The target is a peptidase A2 domain-containing protein from Acidimicrobiales.

Target sequence: MPPTWEYPHEDLGEPVHVDGSPVLRPVVPLIVTAGMPAVLGVIDSGSPISVANADLFALLGIDIDLDQPAYGIPLSVGGGFERTPVFLVDLELRPPAGIDQANARWSLHLGARRRWRLPFAVLLGQRGWFDSFPTRIDATSSTVELPGSAAARK

Starting nanobody, numbered sequentially along the chain: QVQLVESGGGLVQAGGSLRLSCAASERTSSFKDVGWFRQAPGKEREFVAAIRKVLDLIDYADSVKGRFTISRDNNKNTISLQMNSLKPEDTAVYYCAASKKVAPFIQFPEYAHWGQGTQVTVSS

Structure prediction before any mutation:
């Protein structure tokens, strides 16, 4: 059986601390374009959709102003609504350090968010991540894991 | 103030090897990201290799994968780039870069600290 893909939660340098310790995030390494470094994705089961820093879309060869999105959704931003174009894209998940398996490639709808200020590039929500990868998030061991067989079937 | 100083550049024949070194003014363990970039005349600066603490990531540009190896030595405050099987296309000024903050993208505008560069010239 393929090994479980397990990633440690990580300190992304966010200002929130509890008892003098940083709050760690469930993070995965994503390949957007071959030959470019991995970008950081945060797994968030509380997000109904997946969204990304708008600048990431240039790496995908997408002009978010000129190319036709799959659809648009209004999202609340700072007390107002902002139209968010959503594109169907392919991403790759890089296996954890020490796992000798191929990247897992999958398609997802990804919303382009402008004025992104977060220390990660992609927020992976219910649609886009959890509908593709069975996922265990365990804050007591500070790990996120998925079956290596689920990664291999992509 | 963080200082990065590259060394090890020079002239080498195609197929040869060079080892670049980057001396940091503080322990390399204080950086979240360290990396190498290069710029050939008339071209934009491009990513070569990086080591990131987040997820223990090591990344290489496709053009150097399998030929170059990035490493760091926390005891010597150095970041190294071993360059094997060099090609004329590898001719460039090579820059060491580092950041104390997590970068969502590994691109040169994300790094806060840069060396002055070292020239690598690969003759055919």
């Amino acid at each position: 059986m393929p090994p479980t893909w397990e990633y440690p939660h990580e300190d992304l340098g966010e200002p929130v601390h509890v008892d003098g310790s940083p709050v760690l995030r469930p993070v995965v390494p994503l390949i957007v374009t071959a030959g470019m470094p991995a970008v950081l994705g945060v797994i968030d089961s509380g997000s109904p959709i997946s969204v990304a820093n708008a600048d990431l879309f240039a790496l995908l060869g997408i002009d978010i102003d000129l190319d036709q999105p799959a659809y648009g959704i209004p999202l609340s931003v700072g007390g107002g609504f902002e139209r968010t174009p959503v594109f169907l894209v392919d991403l790759e998940l890089r296996p954890p350090a020490g796992i000798d398996q191929a990247n897992a490639r999958w398609s997802l709808h990804l919303g382009a968010r402008r004025r992104w200020r977060l220390p990660f590039a992609v927020l992976l929500g219910q649609r886009g991540w959890f509908d593709s990868f069975p996922t265990r998030i365990d804050a007591t061991s500070s790990t996120v894991e998925l079956p290596g067989s689920a990664a291999a079937r992509k | 103030q963080v200082q990065l100083v590259e060394s090890g550049g020079g002239l080498v024949q195609a197929g040869g090897s060079l080892r670049l070194s980057c001396a940091a003014s503080e322990r390399t363990s204080s950086f979240k990201d360290v990396g190498w970039f290069r710029q050939a005349p008339g071209k934009e600066r491009e990513f070569v290799a990086a080591i990131r603490k987040v997820l223990d990531l090591i990344d290489y540009a496709d053009s150097v994968k399998g030929r170059f190896t990035i490493s760091r030595d926390n005891n010597k405050n150095t970041i190294s780039l071993q360059m094997n099987s060099l090609k004329p296309e590898d001719t460039a000024v090579y820059y060491c870069a580092a950041s104390k903050k997590v970068a969502p993208f590994i691109q040169f505008p994300e790094y806060a600290h840069w060396g002055q560069g070292t020239q690598v010239t690969v003759s055919s």

All structures and outcomes here are predictions, and none rests on a binding measurement.

## Step 1: K32R

The calculation rates K32R about level with the starting design, which remains the current lead. In the binder's CDR1, Lys32 only grazes the target's Asp11. Arginine forms a salt bridge with that residue and a hydrogen bond to its backbone, but these bonds at the edge of the interface bring no clear advantage.

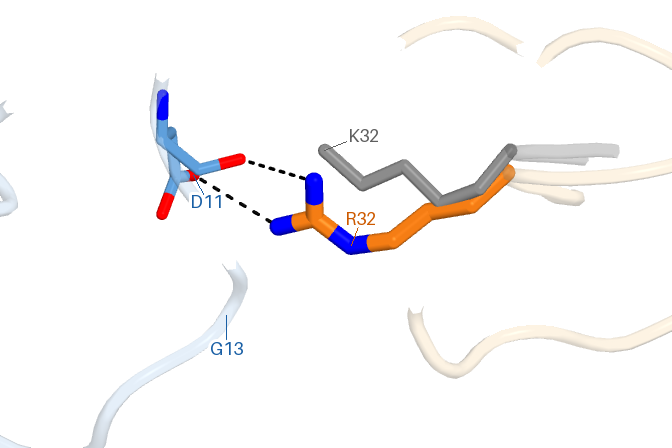
The K32R swap beside target Asp11 and Gly13, with the old side chain in gray, the new one in orange and target residues in blue. The close-ups each come from a single predicted structure, whose polar contacts are dashed; some don't hold up in repeat predictions, and the text doesn't count them.

## Step 2: V54N/D59M

V54N/D59M is strongly disfavored by the calculation. Both positions lie in CDR2, where Val54 packs against target Glu10, Leu12 and Leu40, and Asp59 rests on target Pro37 while forming a salt bridge with Arg94. The variant cannot be placed reliably on the target. A polar amide among leucines and the loss of a charge pair are both plausible causes.

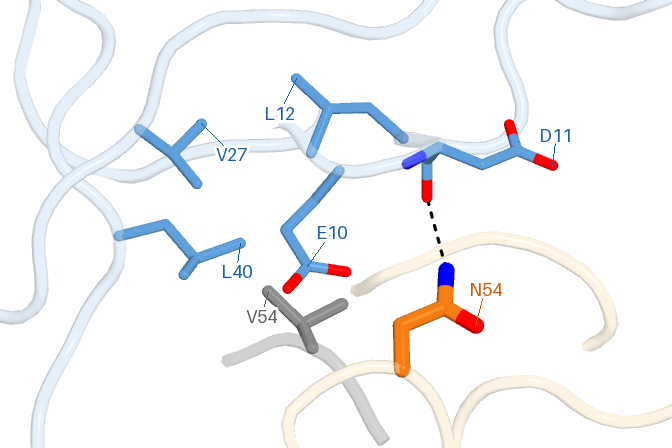
The V54N swap with target Glu10, Leu12 and Leu40.

## Step 3: V54F/L57T

The calculation also strongly disfavors V54F/L57T, and no dependable pose emerges. Phenylalanine may be too large for the space that binder Val54 fills. Threonine, meanwhile, offers less nonpolar surface than binder Leu57, a CDR2 residue that lies against target Pro29. Either swap could be responsible.

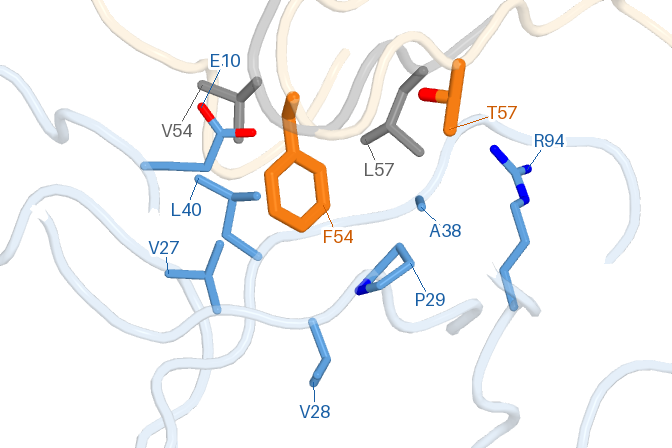
The V54F/L57T swaps with target Glu10, Pro29 and Leu40.

## Step 4: D59K/F105W

D59K/F105W is heavily disfavored, again without a trustworthy pose. Lysine puts a positive charge where binder Asp59 pairs with the positive Arg94 of the target. In CDR3, Phe105 packs against target Val39 and Ala121, and tryptophan needs more room. Repulsion and crowding may both contribute.

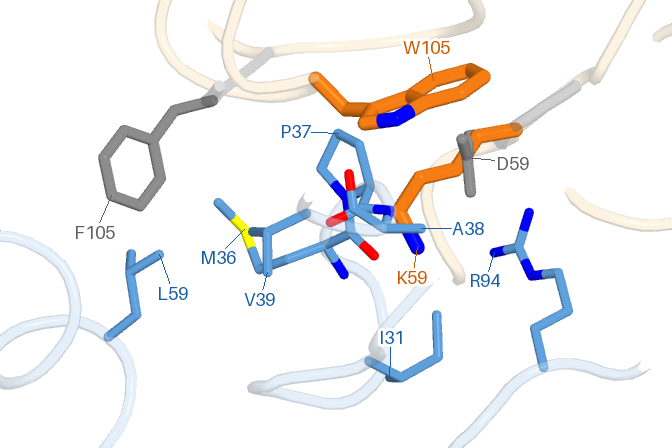
The D59K/F105W swaps laid onto the earlier design's pose, with target Pro37, Val39 and Arg94.

## Step 5: D59N

Even on its own, D59N is strongly disfavored by the calculation. Binder Asn59 keeps the contact with target Pro37 and adds a hydrogen bond to the backbone of Ala38, but the salt bridge to Arg94 is gone. New packing of binder Arg52 on target Leu40, and of binder Phe105 on target Asp55, does not compensate. Since asparagine is nearly the same shape as aspartate, the missing charge is the likely cause.

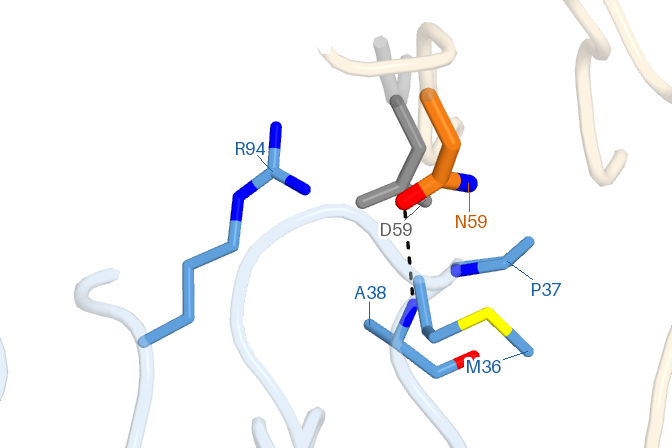
The D59N swap with target Pro37, Ala38 and Arg94.

## Step 6: P104V/Q107L

P104V/Q107L is favored by the calculation and becomes the current lead. In CDR3, Pro104 packs on target Pro119, whereas valine reaches Ala121 as well, and neighboring binder Phe105 gains contact with target Asp55. Binder Gln107 only brushes target Met36, and leucine makes no lasting contact at this stage. Better coverage of a nonpolar patch by valine is a reasonable explanation, although neither swap is tested alone.

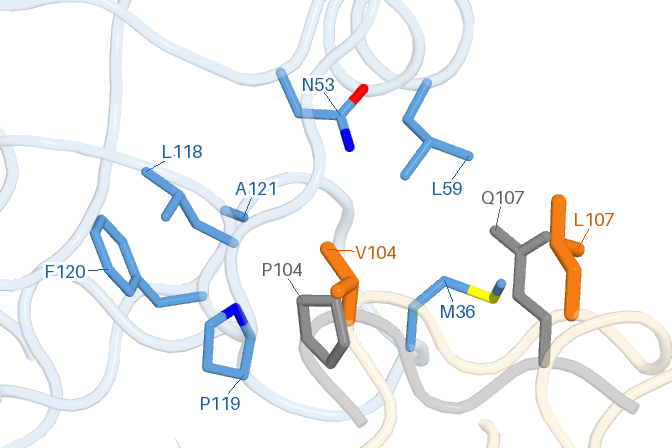
The P104V/Q107L swaps with target Met36, Pro119 and Ala121.

## Step 7: A50L/V54Y

Against the new lead, A50L/V54Y is strongly disfavored. Binder Ala50, in CDR2, has no consistent contact, while leucine reaches target Pro37. Binder Tyr54 keeps valine's partners and adds packing on target Asp11 and a hydrogen bond to its backbone. Binder Val104 also picks up target Phe120. These gains do not explain the result, though the larger side chains may strain the fit.

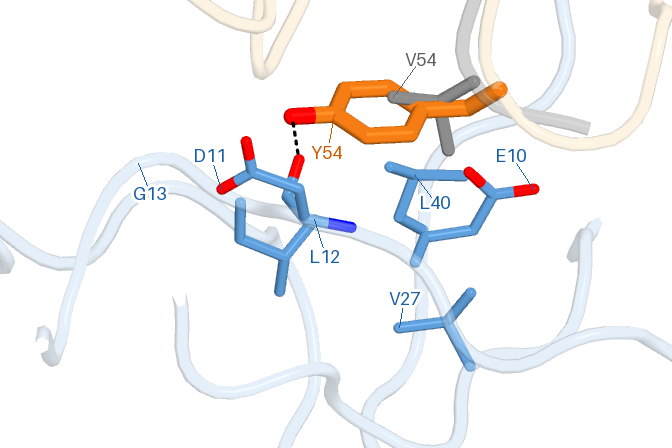
The V54Y swap with target Glu10, Asp11, Leu12 and Leu40.

## Step 8: A50K/L55P

The calculation disfavors A50K/L55P by a wide margin and finds no reliable pose. In CDR2, Leu55 nestles among target Pro8, Glu10, Val27, Val28 and Pro29, and its backbone hydrogen-bonds to Glu10. Proline has a shorter reach, lacks a backbone NH and restricts the loop's shape. Lysine at binder position 50 may also be at fault, since it introduces a charge near a nonpolar surface.

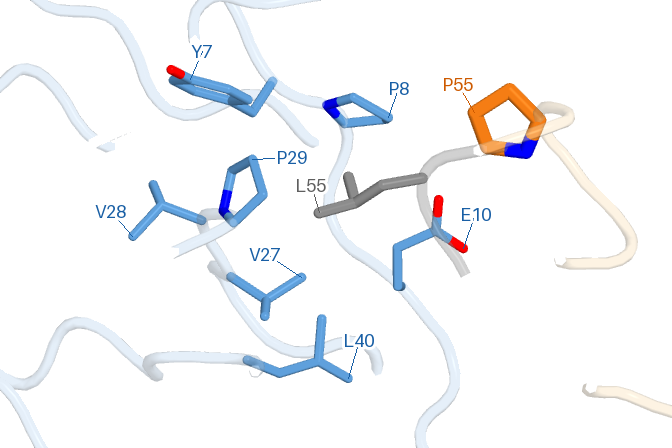
The L55P swap laid onto the earlier design's pose, with target Pro8, Glu10, Val27, Val28 and Pro29.

## Step 9: L55Y/F105Y

L55Y/F105Y is likewise strongly disfavored, leaving the binder's placement uncertain. In the current lead, Phe105 sits among target Val39, Asn53, Asp55, Leu56, Leu59 and Ala121. Tyrosine adds a hydroxyl to that largely hydrophobic pocket, and both a hydroxyl and bulk to the site of binder Leu55. One or both sites may be too snug to accept it.

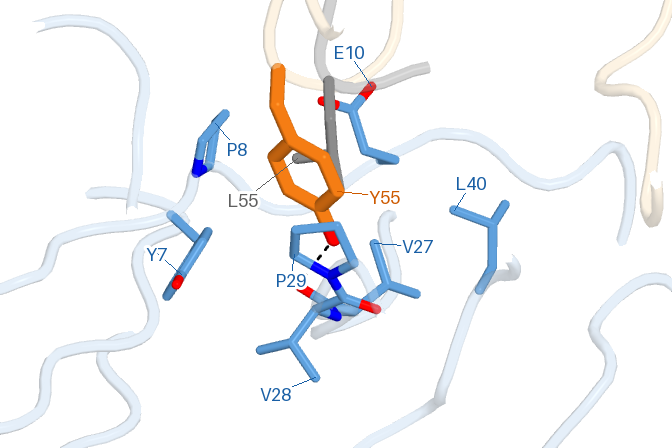
The L55Y swap with target Pro8, Glu10, Val27, Val28 and Pro29.

## Step 10: T28I/Y111F

The calculation favors T28I/Y111F, and the pair is carried forward. Neither binder position, 28 in CDR1 or 111 in CDR3, makes steady contact with the target before or after. Each swap removes a hydroxyl and might influence how the loops settle, but the contacts offer no explanation.

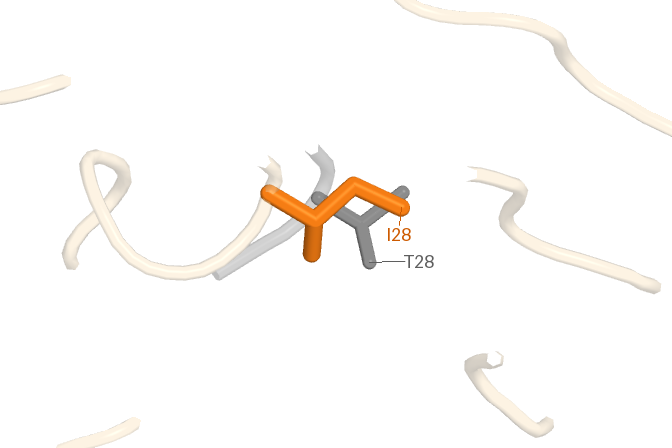
The T28I swap, with no target residue close enough to be drawn.

## Step 11: K32R

On this lead, K32R is again neither favored nor disfavored, so lysine stays. Binder Lys32 now makes both the salt bridge to target Asp11 and the hydrogen bond to its backbone. Arginine simply reproduces them.

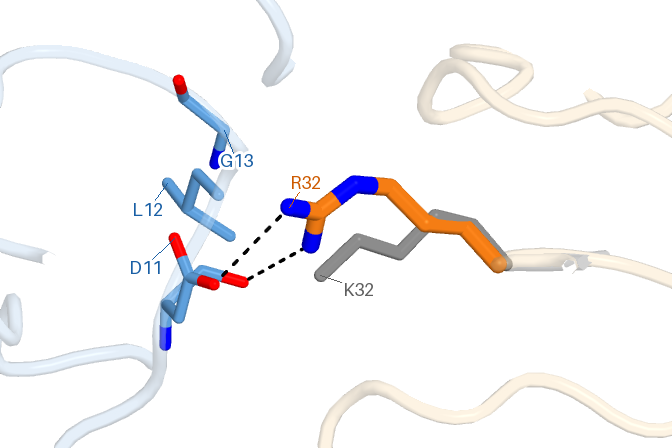
The K32R swap with target Asp11, Leu12 and Gly13.

## Step 12: A103L

A103L is favored by the calculation and joins the current lead. Neither alanine nor leucine at this CDR3 position touches the target consistently. The adjacent binder Val104, however, gains packing on target Asn53 and Phe120, while binder Lys32 loses its hydrogen bond to the Asp11 backbone. Leucine may act indirectly, seating CDR3 more closely against the target.

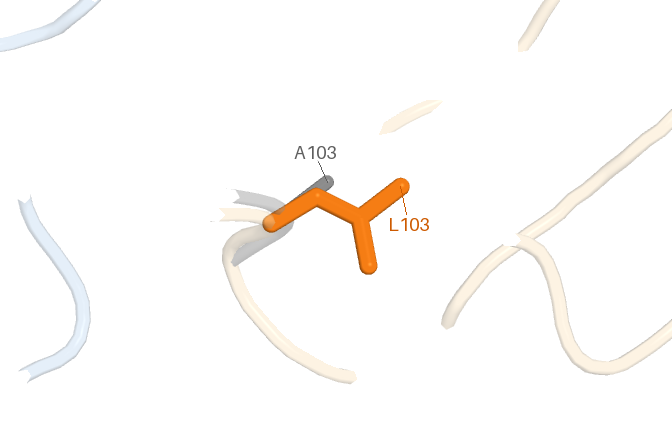
The A103L swap, with no target residue near enough to appear.

## Step 13: R52M/D59S

R52M/D59S is disfavored by the calculation. In CDR2, Arg52 packs on target Leu40 and hydrogen-bonds to the backbone of Ala38, and methionine keeps only the packing. Binder Ser59 still touches target Pro37 but loses aspartate's bonds to Ala38 and Arg94. Binder Phe47, Leu57 and Ile58 gain contacts, while Val102 and Val104 lose some. The missing polar bonds probably account for the decline, though the share of each swap is unknown.

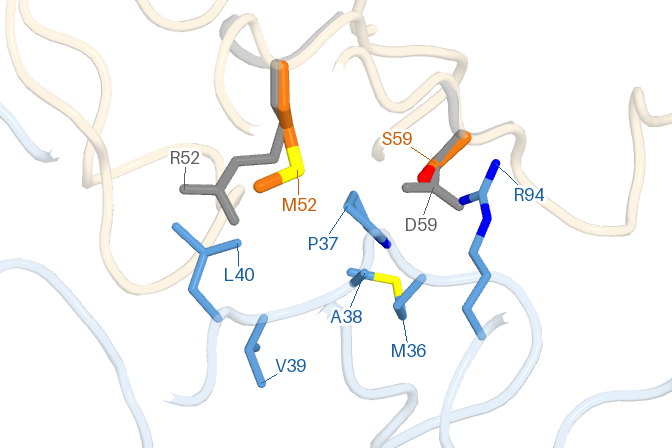
The R52M/D59S swaps with target Pro37, Ala38, Leu40 and Arg94.

## Step 14: V54T

The calculation is essentially indifferent to V54T, and valine is retained. Binder Thr54 packs on target Glu10 and Leu40 but loses Leu12, and binder Val102 loses target Pro119. Threonine shares valine's small, branched shape, which suggests that shape matters more here than a wholly nonpolar side chain.

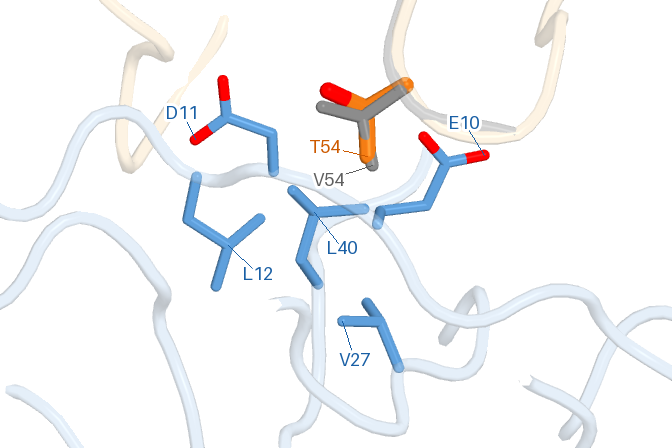
The V54T swap with target Glu10, Leu12 and Leu40.

## Step 15: D59S/F105N

The calculation disfavors D59S/F105N. Binder Ser59 keeps the contacts with target Pro37 and the Ala38 backbone, but not the salt bridge to Arg94. Binder Asn105 only skims the pocket that phenylalanine fills, and Val104 slips off target Pro119 and Phe120. New contacts from binder Phe47 and Ile58 do not make up the difference. The lost charge and the underfilled pocket may both matter.

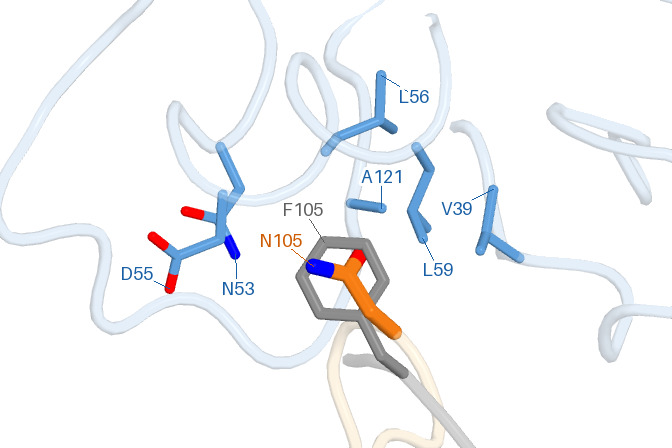
The F105N swap with target Val39, Asn53, Asp55, Leu56, Leu59 and Ala121.

## Step 16: K32N/I58Q

K32N/I58Q makes little difference to the calculation and is not kept. Binder Asn32 gives up the salt bridge to target Asp11. In CDR2, Ile58 scarcely meets target Arg94, whereas Gln58 hydrogen-bonds to it through the binder's backbone. The changes may offset each other, or both may be minor.

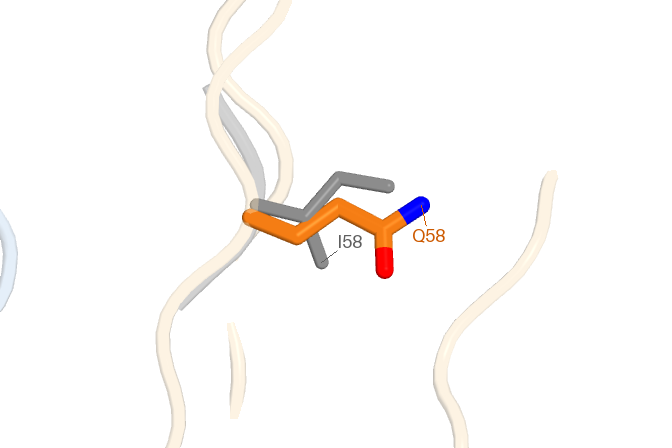
The I58Q swap, with no target residue close enough to be shown.

## What the predictions favor

The best design overall is the lead from step 12, carrying T28I/A103L/P104V/Q107L/Y111F. It is strongly favored over the start, and its interface is predicted with confidence.

Final sequence: QVQLVESGGGLVQAGGSLRLSCAASERISSFKDVGWFRQAPGKEREFVAAIRKVLDLIDYADSVKGRFTISRDNNKNTISLQMNSLKPEDTAVYYCAASKKVLVFILFPEFAHWGQGTQVTVSS

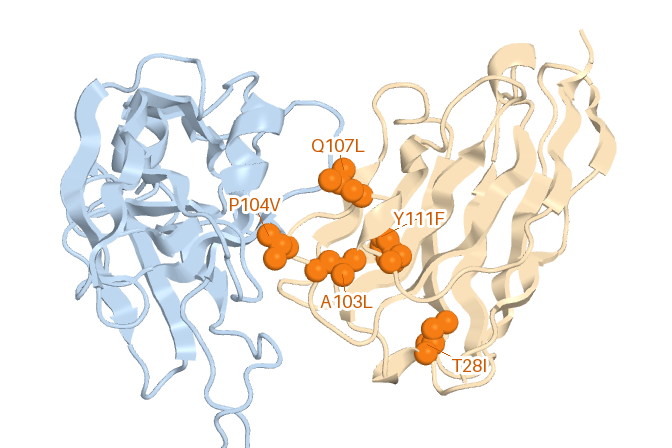
The final complex, with the target in pale blue, the binder in pale orange and side chains that differ from the start as orange spheres.

CDR2 and CDR3 carry the modelled interface. In CDR2, the clearest preference is for a negative charge at position 59, facing target Arg94. The predictions also favor a small, branched residue at 54, and the best design keeps Leu55 and Leu57 against the target strand around Pro29, with Arg52 bonded to the target's Ala38 backbone. Framework Phe47 packs on target Pro37.

In CDR3, the predictions favor hydrophobic side chains of fitting size: Phe105 in the pocket lined by target Val39, Leu56 and Leu59, and Val104 against target Pro119 to Ala121. Binder Leu103 appears to help indirectly. Binder Val102 covers target Leu12 and Pro119, while Ile106 and Leu107 end up against target Pro37 and Met36, respectively. The charge pair between binder Lys32 and target Asp11 seems less important.

The main thing to avoid is removing the charge of binder Asp59. Aromatic rings at 54, proline or tyrosine at 55, larger residues at 50 and replacements for Phe105 also appear only in disfavored designs, though always alongside another swap. For this target, the predictions favor a close nonpolar fit and the salt bridge to Arg94 over added bulk or extra bonds at the rim.